Target, transcription elongation factor GreA from Candidatus Spechtbacteria (possibly one domain of it): MATKITKEERDKLSVELEKLKKKDRPQVARDLKEAISQGDLSENAAYSEAKERQSEIETRVREIEQKLANAEIIEEGEGSDGIEVGSLFKVIDEDTKQERSFSIVGPEVSSPSDGKVSFDSPIGSAFLGRKEGDLVEVTTPGGKRKYRVLKVK

Starting design, a 68-residue minibinder: SESIADQLFGYAMLFNPWPEEILKNAEAYLDAFLKDNGLEDMSEKEKKKLLKKFKKILKEYKEYLENQ

Co-folded model of the target and the binder:
């Protein structure tokens, strides 16, 4: 399945892509031309740095273009009767009062440090379909935990 | 009353119910658990012991699921 991204994420990537194509790429082309014009008597450092910069720019352009071509765009509030796969949401643990952000993903990309929970995990499955303000109880091997949905993006 | 390895297993299960998926990246689950529980100063020797126990529990759970 295609990776879902928000309109805000798409807009940020589009702005970065425009900068790379309209500002960075032309600048590195000028830097390369200038480095080449200095001839063999100059150190290769300027040429090497410009080539490395060019490679970084072209790699990043390909990455962004690939993400935009393969991503399914989710607008905020689109068909949102609640949290779904791909949703980013914030909760508060009712016992500790700690806030956390989660997103619901497939098990192959689940990551505790990034708050990415599998849709079939105790956390993921408990939040599917929930809305802002909902009190959600999650049963874990360590016991029951209560969360409140603060925000759904 | 629960061992730290059992606690780590329960922690990992919150994010992913599939032991074979957890096993593919077990160190990342361990590191996240230690960070979330304020145990980042655990020695590398202790981390290795915990990781071995964690993987053993995951493999036993995988076998349990396969026999359901």
């Amino acid at each position: 399945m295609a990776t879902k991204i928000t309109k805000e994420e798409r807009d940020k990537l589009s702005v970065e892509l425009e900068k790379l194509k309209k500002k960075d790429r032309p600048q590195v082309a000028r830097d390369l031309k200038e480095a080449i014009s200095q001839g063999d008597l100059s150190e290769n450092a300027a040429y090497s740095e410009a080539k490395e910069r060019q490679s970084e720019i072209e790699t990043r352009v390909r990455e962004i273009e690939q993400k935009l071509a393969n991503a399914e765009i989710i607008e905020e509030g689109e068909g949102s009767d609640g949290i779904e796969v791909g949703s980013l949401f914030k909760v508060i643990d009712e016992d500790t009062k700690q806030e956390r952000s989660f997103s619901i993903v497939g098990p192959e990309v689940s990551s505790p440090s990034d708050g990415k929970v599998s849709f079939d995990s105790p956390i993921g499955s408990a939040f599917l379909g929930r809305k802002e303000g909902d009190l959600v109880e999650v049963t874990t091997p360590g016991g029951k935990r209560k969360y409140r949905v603060l925000k759904v993006k | 009353s629960e061992s730290i390895a059992d606690q780590l297993f329960g922690y990992a299960m919150l994010f992913n119910p599939w032991p074979e998926e957890i096993l593919k990246n077990a160190e990342a689950y361990l590191d996240a658990f230690l960070k979330d529980n304020g145990l980042e100063d655990m020695s590398e020797k202790e981390k290795k012991k915990l990781l071995k126990k964690f993987k053993k529990i995951l493999k036993e759970y995988k076998e349990y699921l396969e026999n359901q």

The site is a patch of target loops, strands and short helices running from R100 to T140. From the binder's first helix, L14 lies against the target's I123 and T140, while F15 rests on P112 and V117 and pairs its backbone with that of S118. The binder loop that follows, N16, P17 and W18, covers the target's P107, S110, D120 and S121. From the second helix, E21 touches P107, Y29 and A32 flank P112, and D36 forms a salt bridge with the target's R100.

Every structure and outcome here is computed, and none rests on a binding measurement. Each step makes one or more swaps in the binder and is compared with the parent sequence, the best design up to that point.

Step 1 is E21I, replacing a second-helix glutamate that lies against the target's P107. The variant ranks higher and becomes the parent sequence. I21 touches both P107 and E108, and nearby the binder's L14 gains a backbone hydrogen bond with I123, although F15 loses one to S110. A nonpolar side chain probably suits the proline ring better, and it removes a negative charge beside E108.

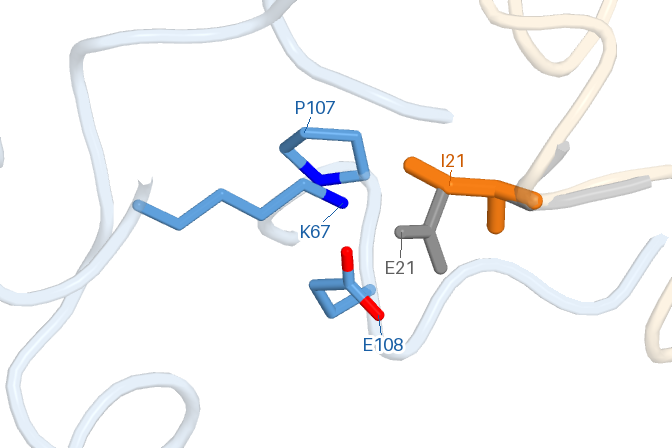
E21I near the target's K67, P107 and E108, with the old binder laid onto the new pose; the old side chain is gray, the new one orange and the target's residues blue. Each close-up shows one of several predicted models, with close polar atoms joined by dashes; the text goes by what most predictions agree on, which may be fewer bonds.

Step 2 tries W18Y in the loop, where tryptophan touches the target's M1, A2 and P107 and hydrogen bonds to D120. The ranking is about the same, so the parent sequence stays. Tyrosine gives up M1 and A2 but keeps P107 and the bond to D120, which suggests that these are the more useful partners.

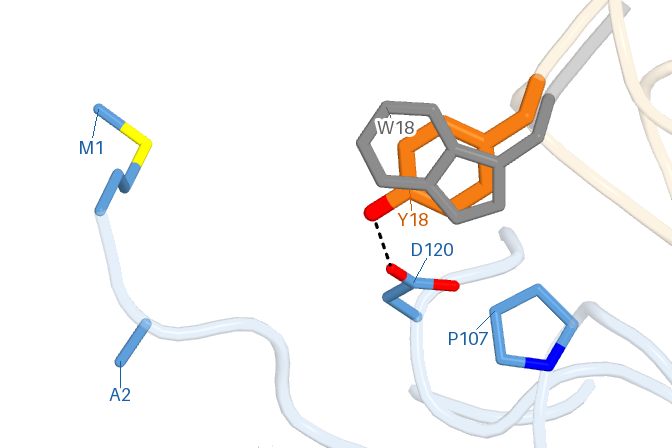
W18Y with the target's M1, A2, P107 and D120.

Step 3 combines L14Y/K24L/Y29W. L14 sits among the target's P122, I123, T140 and P141, with backbone bonds to S121 and I123. K24 forms salt bridges with the target's E16 and E108 while lying near R60, and Y29 rests on P112 and hydrogen bonds to S110. This design ranks lower and is dropped. The new side chains still touch the target, but all of those hydrogen bonds and salt bridges are gone. Trading polar contacts for bulk may be the cost, though no single swap can be blamed.

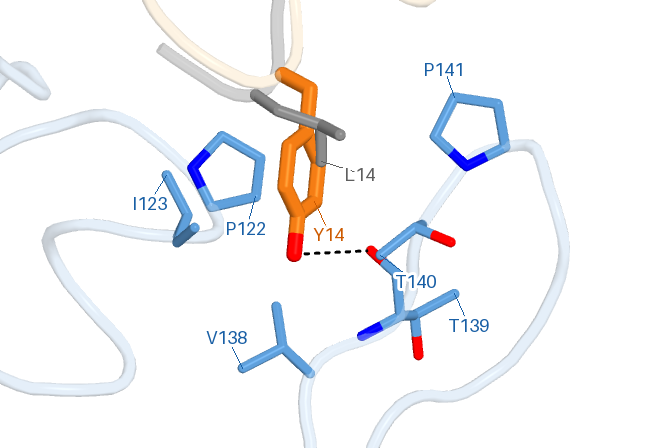
L14Y beside the target's P122, I123 and V138 to P141.

In step 4, F15Y adds a hydroxyl to the first-helix ring that lies on the target's P112, V117 and I123. The result is level with the parent sequence, which is retained. Y15 gains a hydrogen bond to R100 and loses touch with I123, changes that may offset each other.

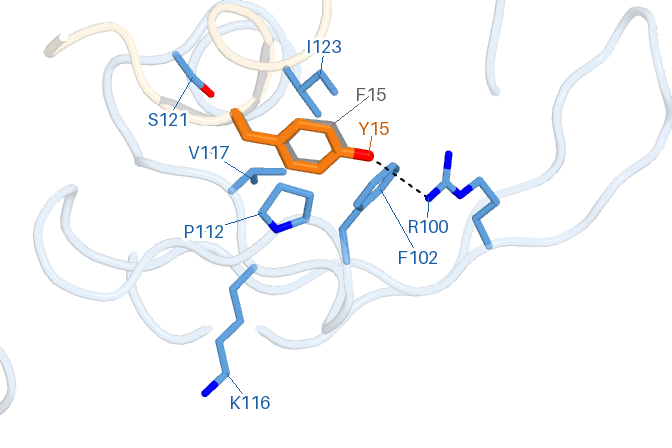
F15Y among the target's R100, F102, P112, V117 and I123.

Step 5, L14Q, puts a polar side chain in place of the leucine that contacts the target's P122, I123, T140 and P141. The ranking hardly moves, and the swap is set aside. Glutamine loses P122 and P141 but preserves the backbone bonds to S121 and I123, so leucine's extra packing appears to contribute little.

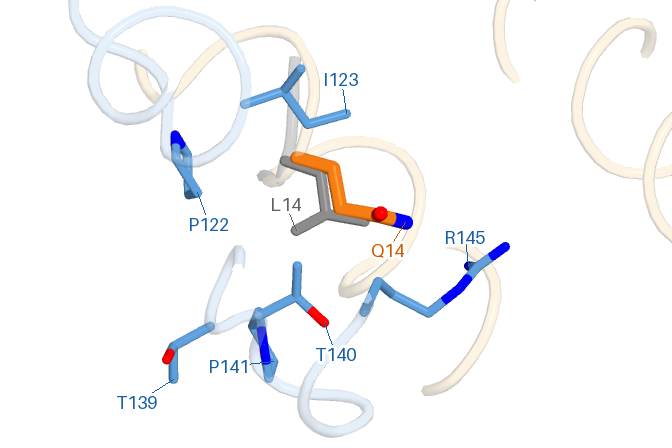
L14Q near the target's P122, I123, T140 and P141.

Step 6 shortens the same leucine with L14A, again next to the target's I123 and T140. This one ranks higher and is carried forward. Alanine has the same partners as glutamine, so the contacts alone do not explain the gain. Plausibly the backbone does the work here, and a small, helix-favoring residue lets it settle against S121 and I123 without crowding.

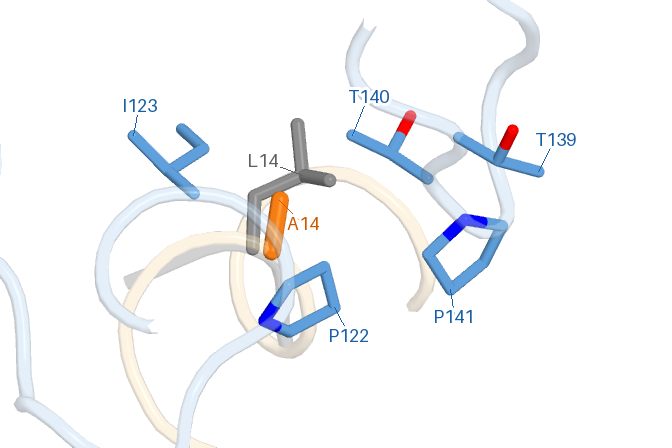
L14A near the target's P122, I123, T140 and P141.

Step 7 makes N16L/W18M/K24S. N16 hydrogen bonds to the target's S110 and to the backbone of P107, W18 to D120, and K24 pairs with E108. The variant ranks far lower and is discarded. No reliable placement on the target emerges, so there are no new contacts to read. Leucine cannot make asparagine's side-chain bonds, methionine cannot donate to D120 and serine has no charge, and any or all of these losses could be responsible.

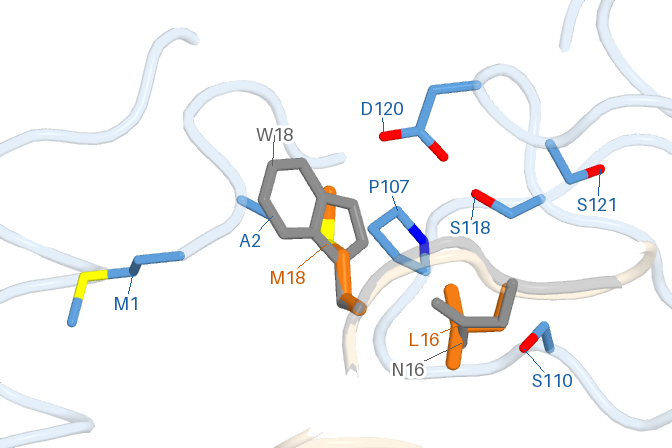
W18M and N16L near the target's P107, S110 and D120, with the variant laid onto the earlier design's pose.

Step 8 is G10K, at a first-helix glycine that only grazes the target's P141. It ranks higher, and K10 joins the parent sequence. The lysine lies along P141 and G142 without forming a salt bridge. The likely benefit is its long hydrocarbon stem covering that loop, perhaps helped by a steadier helix once glycine is gone.

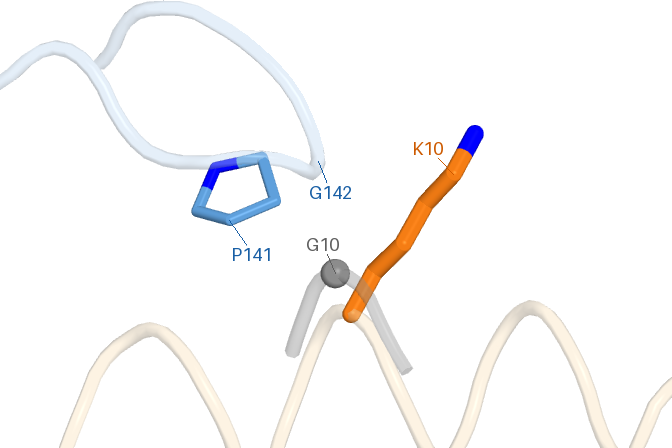
G10K beside the target's P141 and G142.

Step 9 brings together N16S/E20Y/K62Y. N16 holds its bonds to the target's P107 and S110, E20 just brushes M1 and K67, and K62, in the third helix, forms a salt bridge with the target's E63. The design ranks far lower, with no dependable model of the complex, and is not kept. Serine may be too short to stand in for asparagine. Steps 7 and 9 both replace N16, which casts suspicion on that position, but each also changes other residues.

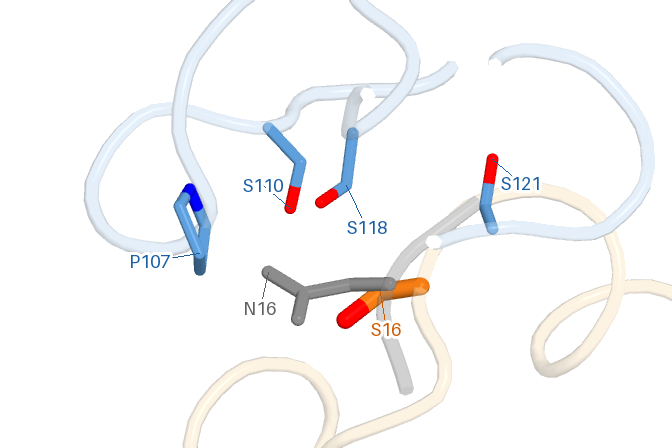
N16S with the target's P107, S110, S118 and S121.

Step 10 returns to W18Y, now with A14 and K10 in place and the tryptophan still touching the target's M1, A2, P107 and D120. Again the two rank alike, and W18 stays. Tyrosine keeps P107 and the bond to D120, its hydroxyl apparently substituting for the indole NH.

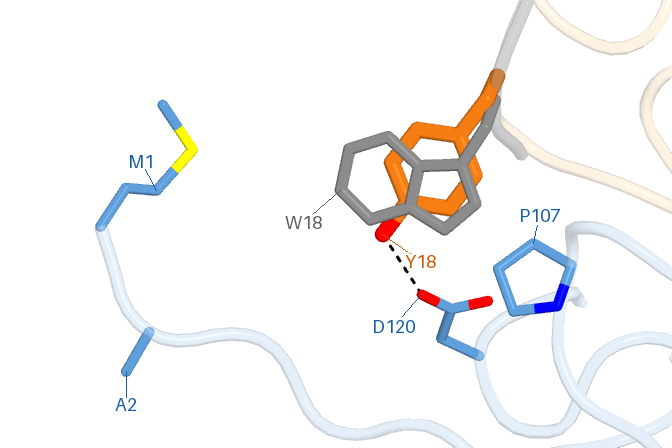
W18Y with the target's M1, A2, P107 and D120.

Step 11 groups L8A/F15Y/W18Y. L8, in the first helix, has no lasting contact with the target; F15 lies on P112, V117 and I123; and W18 spans M1, A2, P107 and D120. The combination ranks higher, and all three swaps enter the parent sequence. Y15 now bonds to R100 while keeping I123, and it adds contact with F102 and a backbone bond to S110. Y18 holds A2, P107 and D120, and A8 remains clear of the target. Nearby, the binder's N16 loses its bond to S110, and Y29 switches to that serine's backbone. The fuller fit of Y15 may help, but each tyrosine was neutral when tried alone and L8A is never isolated, so the credit belongs to the set.

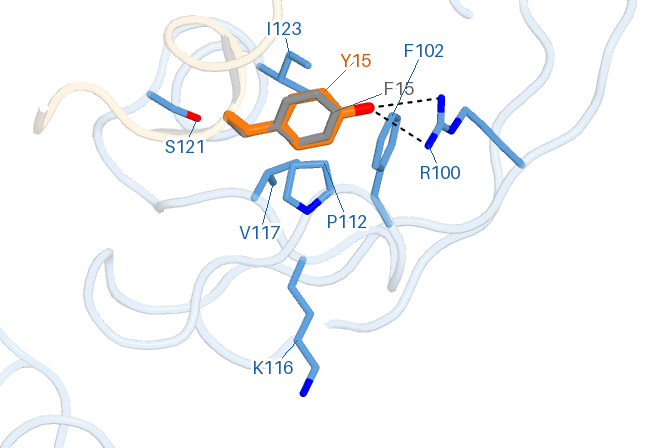
F15Y among the target's R100, F102, P112, V117 and I123.

Step 12, Y18F, removes the hydroxyl from the loop tyrosine, which touches the target's A2 and P107 and bonds to D120. The variant ranks lower, so Y18 remains. Phenylalanine contacts only P107. Since tryptophan and tyrosine both donate a hydrogen bond to D120 and phenylalanine cannot, that bond is the likely difference.

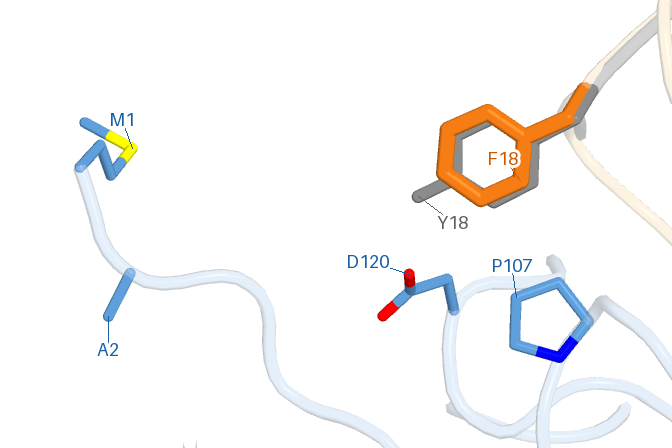
Y18F with the target's M1, A2, P107 and D120.

Step 13 tests I21K, where isoleucine lies against the target's P107 and E108. Lysine ranks lower and is left behind. It forms a salt bridge with E108 but loses P107. With both glutamate and lysine trailing isoleucine, nonpolar cover for the proline seems to matter more here than charge.

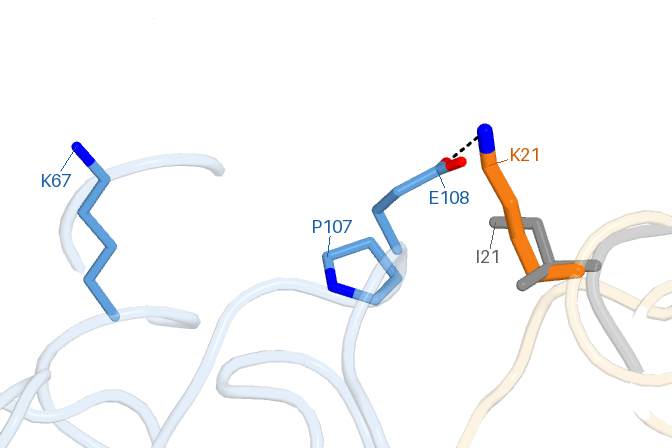
I21K near the target's K67, P107 and E108.

In step 14, P17I replaces the loop proline that rests on the target's D120 and S121. There is no real change in ranking, and P17 is retained. Isoleucine keeps D120 and loses S121, while the binder's Y29 picks up a hydrogen bond to S110. The loop apparently does not depend on proline's rigidity.

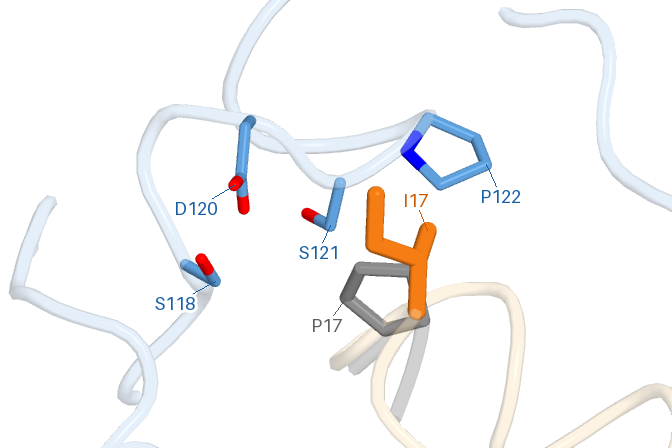
P17I beside the target's S118, D120, S121 and P122.

Step 15 is Y11F, at a first-helix tyrosine that lies on the target's P112. It ranks on a par with the parent sequence and is not adopted. Phenylalanine makes the same contact, so the ring, rather than the hydroxyl, appears to be what counts.

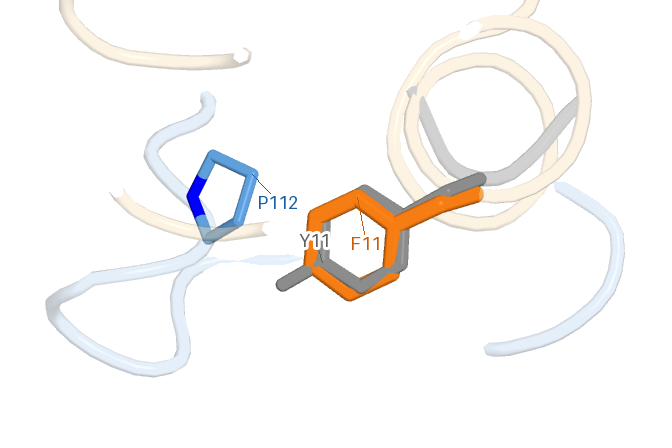
Y11F against the target's P112.

Step 16 makes Y18W, restoring the original residue where tyrosine contacts the target's A2, P107 and D120. The ranking holds steady, and the parent sequence keeps Y18. Tryptophan loses A2 but retains P107 and the bond to D120, consistent with either donor ring serving. This also suggests that W18Y is not what drives the gain in step 11.

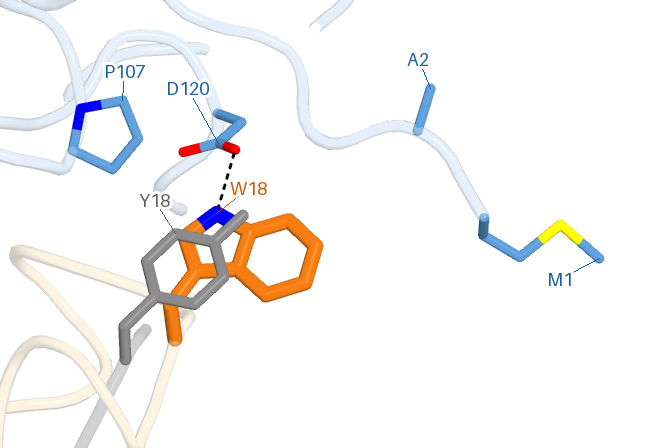
Y18W with the target's M1, A2, P107 and D120.

Step 17 applies Y15R/Y18H/Y29S. Y15 sits among the target's F102, P112, V117 and I123 and bonds to R100, Y18 bonds to D120, and Y29 lies on P112 and bonds to the backbone of S110. This variant ranks far lower and is dropped, with no trustworthy bound arrangement to inspect. Arginine would bring a positive charge into a largely nonpolar patch beside R100, histidine may fall short of D120, and serine offers little cover for P112. Their separate effects cannot be untangled.

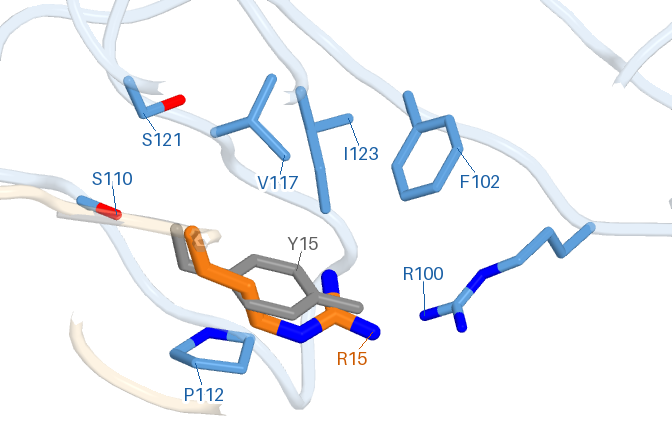
Y15R near the target's R100, F102, P112, V117 and I123, with the variant laid onto the earlier design's pose.

Step 18, A32T, enlarges a second-helix alanine that sits against the target's P112 and S113. Threonine ranks lower, and the alanine stays. T32 touches the same residues, but the binder's Y29 loses its bond to the backbone of S110. The branched side chain, which is also less suited to a helix, may nudge this part of the binder out of position.

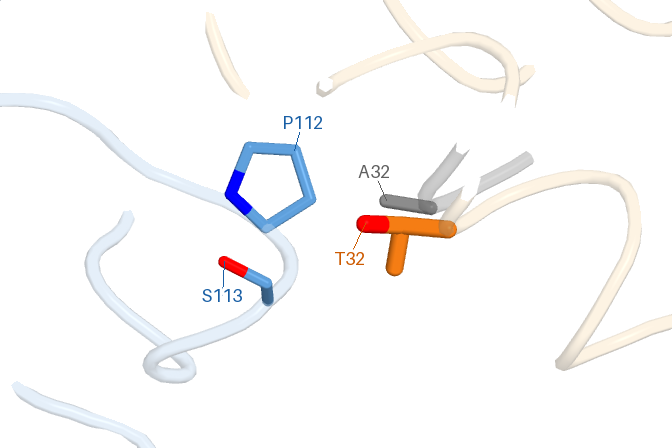
A32T against the target's P112 and S113.

The best design overall comes from step 11 and carries L8A/G10K/L14A/F15Y/W18Y/E21I. It ranks far higher than the starting design, and its interface is predicted with confidence.

Final design: SESIADQAFKYAMAYNPYPEIILKNAEAYLDAFLKDNGLEDMSEKEKKKLLKKFKKILKEYKEYLENQ

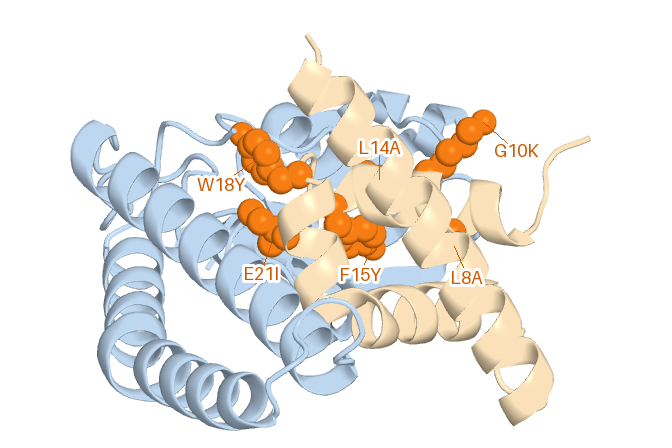
The whole final complex, with the target pale blue, the binder pale orange and the side chains that differ from the start as orange spheres.

The predictions favor a binder that sets its backbone against the target's S118, S121 and I123, using positions 14 and 15. Position 14 does best with alanine, and position 15 suits an aromatic ring over P112 and V117, with tyrosine also reaching R100. Position 18 calls for a ring that covers P107 and donates a hydrogen bond to D120, which tyrosine and tryptophan do about equally well. Isoleucine at 21 is preferred against P107, and lysine does better than glycine at 10, where it reaches P141 and G142. Around the target's P112, the models support an aromatic residue at 11 and a small one at 32, while position 17 tolerates isoleucine as well as proline.

The binder's N16, K24 and Y29 are sensible to preserve, although they are changed only alongside other swaps, and the salt bridge from D36 to the target's R100 is untested. The predictions argue against losing the donor at 18, placing a charge at 21 or putting threonine at 32. They also counsel caution with bulk at 14 and with removing several polar or aromatic contacts at once.